The target is a protein from Phycisphaerae bacteria that contains a mandelate racemase/muconate lactonizing enzyme C-terminal domain. The site on it is made of helices, neighboring loops and a little strand, and it mixes hydrophobic side chains with polar and charged ones. The binder is a helical miniprotein of 63 residues. All structures and outcomes here are computed, not measured.

Target sequence: MVVAHRGGIGTRMITRFATLSVPMPYALPVAHGLLQRDLAFVEANGCVAEISPLPGLHQESLAEALDDLAAGTLRTPSARFADSVLRAQLQCDVWTQRDSKRTLPAMNSLVVDEDAKLDEHSVIKVKIGREPSRDLPRLLSILERSPDCRLRLDGNRLLSLDQVLEVVSCLPQDRIEYVEEPLVDPARLPELAKVVPVALDESLHDPAASRHEDEAGAWVHVMKPTRLGSLEELGDEITCARNLQRDVVLTSCFESPWTLGVLCRVAQEYGLSRAQGLGTSNLYQDWPRINMASSLQDVELPELDWQPWI

Starting binder: MSFEERFLENYSPSARRAVKRQLVRNPGDGYLWNNFRRETGRELSREERRRIVEAFKELLKRE

A model of the two together, with the target as the first chain:
């Protein structure tokens, strides 16, 4: 099927941009230990959008995404995302407008090491597979210290099926919400899904990977919207998941609080019921907090050094 | 074929130990019972589930 797009309409109205580099309070766990974020904002008629491809996760550089916007070619996911966010605002889509009743969705905590704060959330995402011998003791400690929590175990394709099965077999089954992409060999995920709920992440971005659409079990799609591309592409992926009776969770690529607010609004527009993976705004110290109630045009940004576009 | 062997037939050899351990630890957990129903079309009674769990306790002692 060939889809004709009117992409670039938002990008043709851009008049200003700003670039910035934001220090991170610690090395990011998924971007090869990145200690700063390079990102940009563009503006069209009072509407803004962020461009912030994460090195090691997005294929494009910030420069490539900005060139893509300038040319209107929209080949990069970051450029398509930014363009679609501008278009939604310029079209006054309902979710971009003021709504005094809009509040933040439920979020998971992220635990990368043993020192993480554990007292605040009912859903805890734990990275596993980096030091497999330490995974089970750490998970048992978390369950003891947070007796009402449910776990999301994220293996980032680092483990064998036997390693995952051993860990899962030692945990209370009803405390495991799902195991996310644990396997070096994702073709074996259906064997795991018969034992425990499984979430896809890397497989959603890998055109060679199966999404196991014919397989039984409880499956979840963990989506990184800025890696997917436009908001329309995200909507298509959500529709596909729902046609398979699968839930969707949106997760951060460590974007700014401004974009996290956009994603929180989008999650609510789609009625996503699980806790989202969007609770990373605290990485941006001194930024305005996420504001769900204002129109997107009125959401406060930090002081930016705006330059003329092109 | 025993009842417990028929239940485990639904799982790969790699997964069978985990299945036994999970059901012995938490026999009230619905995920594995629901998976069996979905795969086979058969709903297991409470007594059938109890018998399976007791058989798994014995099998795990031999491993």
């Amino acid at each position: 099927m060939v889809v004709a797009h009117r992409g670039g309409i938002g990008t043709r109205m851009i008049t200003r941009f700003a670039t910035l580099s934001v220090p991170m309070p610690y090395a990011l766990p998924v971007a090869h230990g990145l200690l700063q974020r390079d990102l940009a904002f563009v503006e069209a008629n009072g509407c803004v959008a962020e461009i912030s491809p994460l090195p090691g996760l997005h294929q494009e550089s910030l420069a490539e995404a900005l060139d893509d916007l300038a040319a209107g070619t929209l080949r990069t996911p970051s450029a398509r995302f930014a363009d679609s966010v501008l278009r939604a605002q310029l079209q006054c889509d309902v979710w971009t407008q003021r709504d005094s009743k809009r509040t933040l969705p439920a979020m998971n905590s992220l635990v990368v090491d043993e020192d993480a704060k554990l007292d605040e959330h009912s859903v805890i995402k734990v990275k596993i597979g980096r030091e497999p011998s330490r995974d089970l003791p750490r998970l048992l400690s978390i369950l003891e210290r947070s007796p009402d929590c449910r776990l999301r175990l994220d293996g980032n394709r680092l483990l064998s099926l036997d390693q995952v099965l051993e860990v899962v077999s030692c945990l209370p089954q009803d405390r495991i919400e799902y195991v996310e992409e644990p396997l070096v060999d994702p073709a074996r995920l259906p064997e795991l899904a018969k034992v425990v709920p499984v979430a896809l992440d890397e497989s959603l971005h890998d055109p060679a990977a199966s999404r196991h659409e014919d397989e039984a079990g409880a499956w979840v799609h963990v989506m990184k919207p800025t890696r997917l591309g436009s908001l329309e592409e995200l909507g298509d992926e959500i529709t596909c998941a729902r046609n398979l009776q699968r839930d969707v969770v949106l997760t951060s690529c460590f974007e700014s609080p401004w974009t996290l607010g956009v994603l929180c609004r989008v999650a609510q527009e789609y009625g996503l019921s699980r806790a989202q993976g969007l609770g990373t705004s605290n990485l941006y110290q001194d930024w305005p907090r996420i504001n769900m109630a204002s129109s997107l045009q009125d959401v406060e940004l930090p002081e930016l050094d705006w330059q003329p576009w092109i | 074929m025993s009842f417990e062997e028929r239940f485990l037939e639904n799982y790969s050899p790699s997964a069978r130990r985990a299945v036994k351990r999970q059901l012995v630890r938490n026999p009230g957990d619905g995920y594995l019972w629901n998976n069996f129903r979905r795969e086979t079309g058969r709903e297991l009674s409470r007594e059938e589930r109890r018998r399976i769990v007791e058989a798994f306790k014995e099998l795990l002692k031999r491993e």

In the starting model, the binder's second helix lies along target residues L165, S169 and C170. Its third helix and the loop after its first helix meet the target around K194 and V195. Each candidate adds mutations to the best design so far and is compared with it.

The first candidate combines Y11F, R25L and L32M, and it ranks far lower. In the binder's second helix, R25 hydrogen bonds to the backbone of target S169 and rests against C170. Leucine cannot make that bond and touches L171 instead. Loop residue 11 keeps its contact with target K194 but loses V195, while M32, in the third helix, stays against V195. The lost hydrogen bond is a plausible cost, though any of the mutations could contribute.

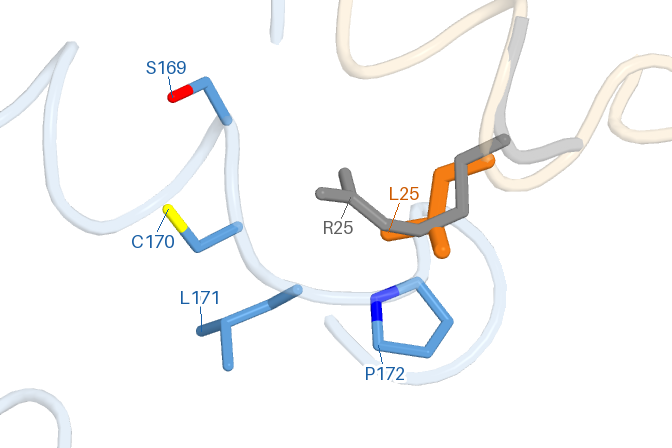
R25L beside target S169, C170, L171 and P172, with the old side chain in gray, the new one in orange and target residues in blue. The close-ups each come from a single predicted structure, whose polar contacts are dashed; the text goes by what most predictions agree on, which may be fewer bonds.

V19Y with E39Y is predicted to be severely damaging. Binder V19, in the second helix, only grazes target V195, and E39, in the third, only brushes K194 and A216. With tyrosines in both places, the binder can no longer be placed reliably on the target. The large rings may simply lack room.

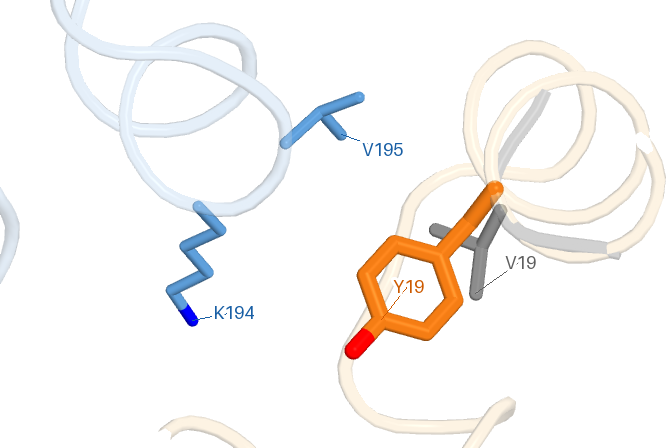
V19Y laid onto the earlier design's pose, near target K194 and V195.

Pairing Y31F with L32R is expected to reduce affinity sharply. Y31, in the binder's third helix, lies against target V195, V196, P197 and A218, and hydrogen bonds to the backbone of A193, V196 and A218. Phenylalanine keeps the ring but lacks the hydroxyl, while arginine brings a charge to where L32 meets the hydrophobic V195. Either could explain why no convincing complex emerges. The starting design remains the best so far.

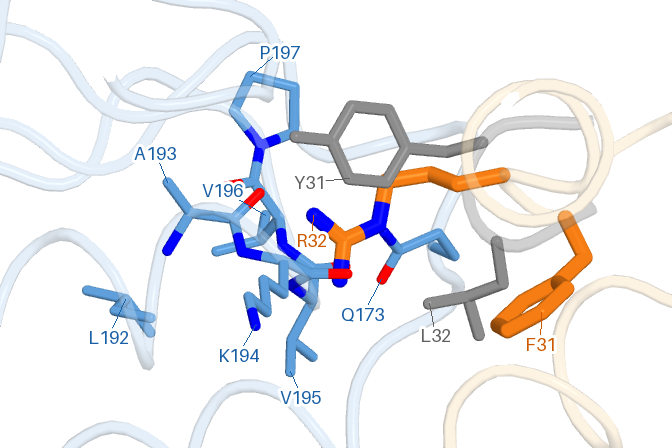
Y31F and L32R laid onto the earlier design's pose, with target Q173 and L192 through P197.

The candidate carrying N10E and E39D ranks higher. Aspartate at binder position 39 forms a salt bridge with target K194, which the longer glutamate hardly reached. In the first helix, E10 gives up the backbone hydrogen bond that N10 made to K194 and now only skims that residue. Binder Y31 also loses its bond to A218. The new charge pair probably outweighs these losses, and both mutations are carried forward.

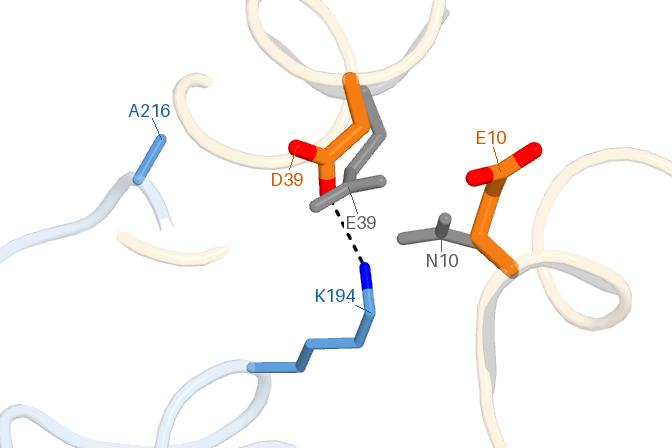
E39D and N10E, with target K194 and A216.

Next come S12E and E48D, which together rank much lower. Binder S12, in the loop before the second helix, hydrogen bonds to target E191. Glutamate still touches E191, but it loses the bond and sets one acid beside another. Position 48, in the fourth helix, has no lasting contact with the target in either form, so S12E is the likelier cause.

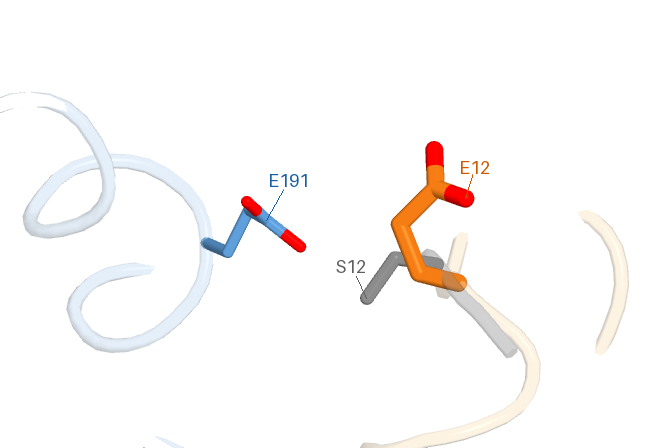
S12E next to target E191.

E10Y, V19P and R25P are predicted to be highly damaging as a set, and the binder's position becomes uncertain. Proline has no backbone NH to donate and tends to break helices, so placing it at both 19 and 25 may distort the second helix. The candidate also gives up the R25 side chain that bonds to target S169, along with the acid at position 10 near K194.

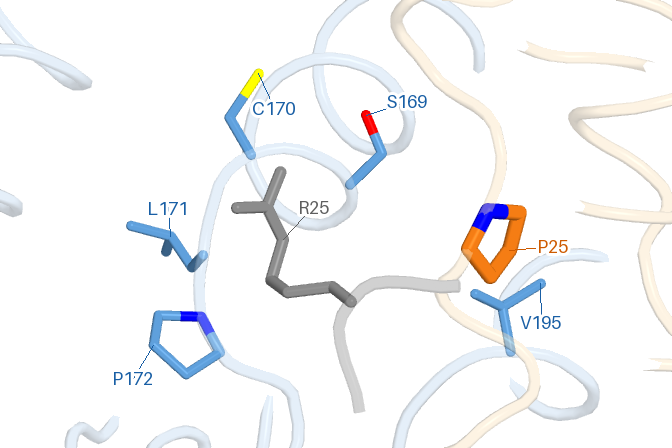
R25P laid onto the earlier design's pose, with target S169 through P172 and V195.

A candidate with Y11P, A18S and R38K also falls far down the ranking. Before the change, binder Y11 leans on target K194 and V195, A18 in the second helix on L165, and R38 in the third helix on A216. Afterwards there is no dependable model of the complex to inspect. Removing the aromatic ring and putting a polar serine against a leucine are both plausible liabilities.

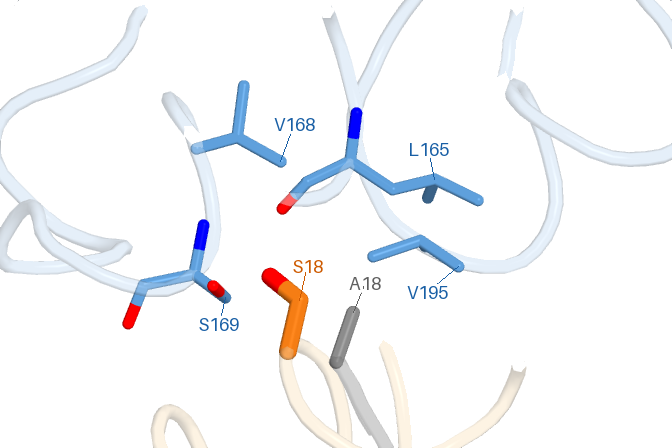
A18S laid onto the earlier design's pose, among target L165, V168, S169 and V195.

A15V with N26E is expected to enhance affinity. In the binder's second helix, A15 touches only target L165, whereas the larger valine also reaches E191 and V195, apparently filling spare room. In the loop after that helix, N26 has only a faint contact with target D174, but E26 lies against P172 and Q173 and hydrogen bonds to the Q173 backbone.

The effects spread further. The backbones of binder Y31 and L32 now bond to Q173, and binder S14 bonds to target R188. In exchange, binder D29 leaves Q173, R38 leaves A216, and Y31 drops its bond to V196. Both mutations are kept in the new best design so far.

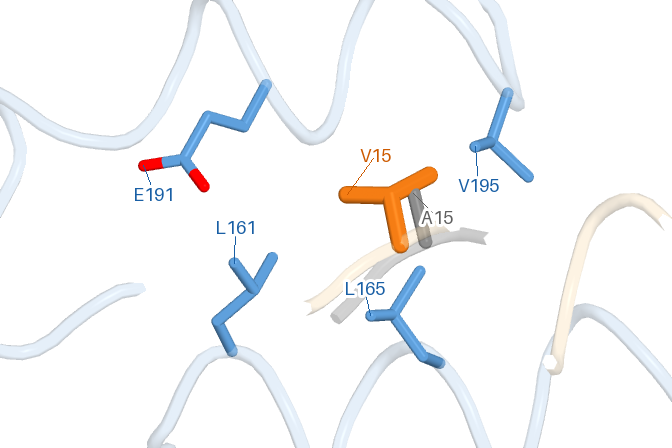
A15V with target L161, L165, E191 and V195.

Adding R25L and F36L is predicted to weaken binding greatly. Leucine at 25 loses the hydrogen bond to target S169 and the contact with C170, leaving only a glancing touch on S169. Binder position 36, in the third helix, stays clear of the target, although a smaller residue there could disturb the binder's own fold. R25L has now appeared with different partners in poorly ranked candidates, which suggests that arginine suits this spot better.

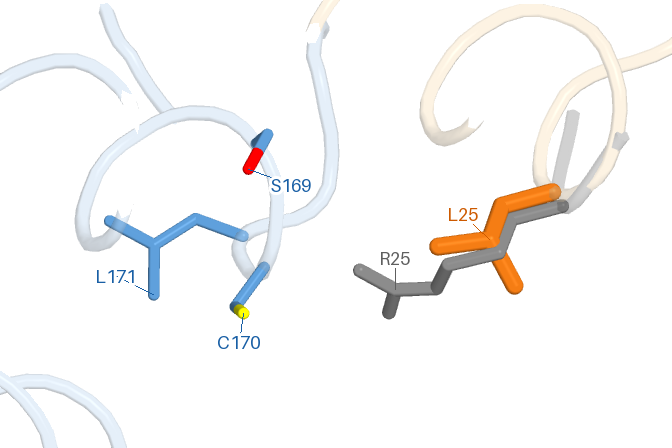
R25L beside target S169, C170 and L171.

Y31F, L32N and R38H together rank far below the best design so far, with no trustworthy binding arrangement. Position 31 again loses the hydroxyl that can reach the target backbone, and a polar asparagine replaces the leucine against target V195. Binder R38 was only lightly touching G217 and A218, so suspicion falls mainly on 31 and 32, whose effects cannot be separated.

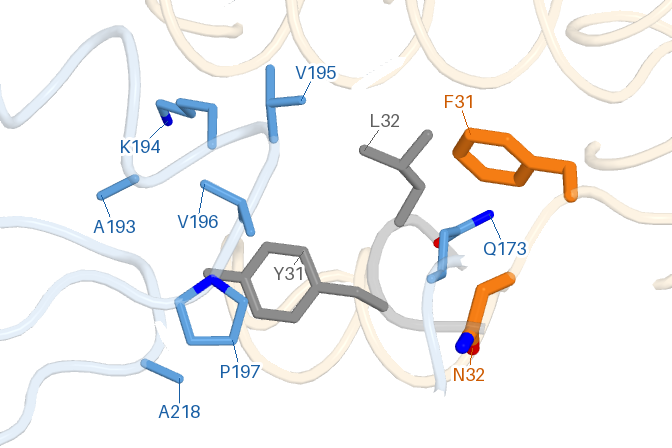
Y31F and L32N laid onto the earlier design's pose, with target Q173, A193 through P197 and A218.

With E10Q and Y31H, predicted affinity drops steeply. In the best design so far, binder E10 has come to form a salt bridge with target K194, which neutral glutamine cannot maintain. H31 keeps the backbone bond to Q173 and finds a new bond to the V195 backbone. However, it loses tyrosine's bonds to A193 and A218 and its broad contact with V195, V196, P197 and A218. A smaller, more polar ring seems a poor fit for this hydrophobic patch.

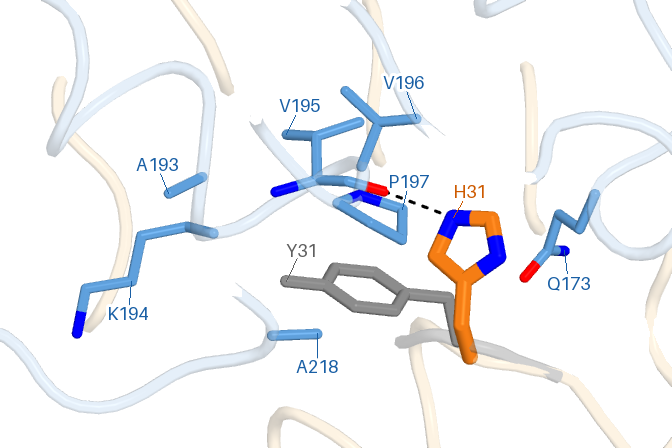
Y31H with target Q173, A193 through P197 and A218.

The pair Y11S and R21L ranks much lower. Serine is too small to cover target K194 as Y11 does. In the second helix, leucine gives up R21's salt bridge to target E166 and its hydrogen bond to S169. Nearby, binder S14 switches its bond from target R188 to D162, hinting that the binder has shifted. Either mutation could account for the drop.

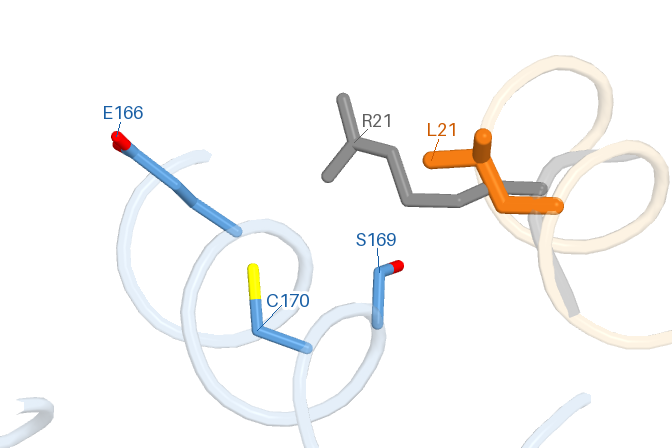
R21L near target E166, S169 and C170.

S2T, E26N and K61E are predicted to be strongly damaging. Binder positions 2 and 61 lie near the chain ends and make no persistent target contact. Restoring asparagine at 26 removes that residue's contacts with target P172 and Q173, and the Y31–Q173 and S14–R188 bonds disappear too. Since V15 is still present, this suggests that E26 matters in its own right.

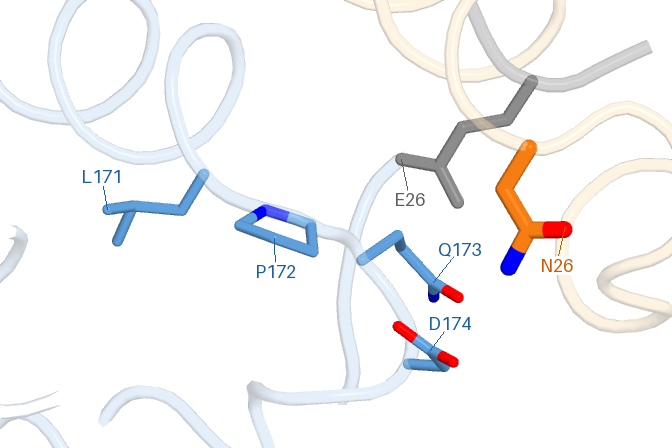
E26N beside target L171, P172, Q173 and D174.

The combination of R21K, K57R and L59E is predicted to be advantageous, and all three are kept. Lysine at binder position 21 loses arginine's links to target E166 and S169, and positions 57 and 59, in the fourth helix, stay away from the target. The contacts do not explain the gain. It does suggest that the E166 salt bridge is dispensable, so its loss alone is unlikely to account for the earlier result with Y11S and R21L.

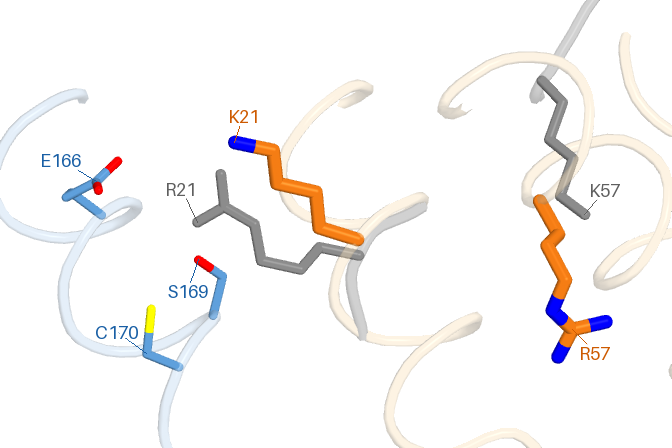
R21K and K57R, with target E166, S169 and C170.

This candidate is the best overall. It carries N10E, A15V, R21K, N26E, E39D, K57R and L59E, ranks far above the starting design, and has a confidently predicted interface.

Final binder: MSFEERFLEEYSPSVRRAVKKQLVREPGDGYLWNNFRRDTGRELSREERRRIVEAFREELKRE

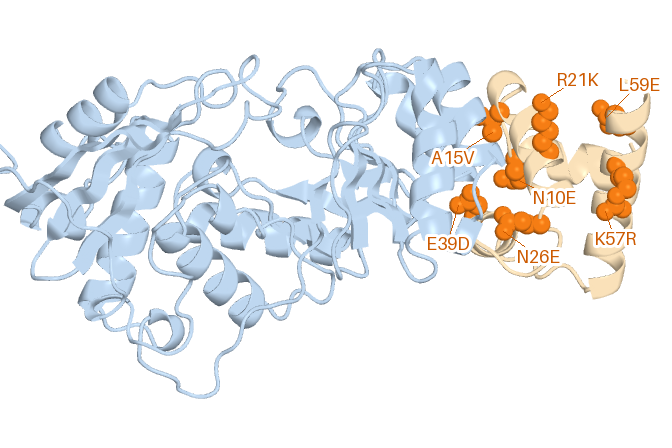
The final complex, with the target in pale blue, the binder in pale orange and side chains that differ from the start as orange spheres.

For this target, the predictions favor hydrophobic contact surrounded by well-placed polar groups, though mutations tested in groups leave each position's share uncertain. Tyrosine at binder position 31 covers target V195 through P197 and bonds to the A193 backbone, with leucine at 32 beside it. Valine at 15 and alanine at 18 suit target L165. Target K194 is best met by acids at binder positions 10 and 39 and a tyrosine at 11. Glutamate at 26 engages target Q173 despite the like charge of nearby D174, serines at 12 and 14 bond to E191 and R188, and arginine at 25 lies against C170.

The predictions disfavor an acid facing target E191, prolines in the binder's second helix, and tyrosines at 19 and 39 together. They also argue against leucine at 25, polar residues at 32, and replacing the tyrosines at 11 or 31.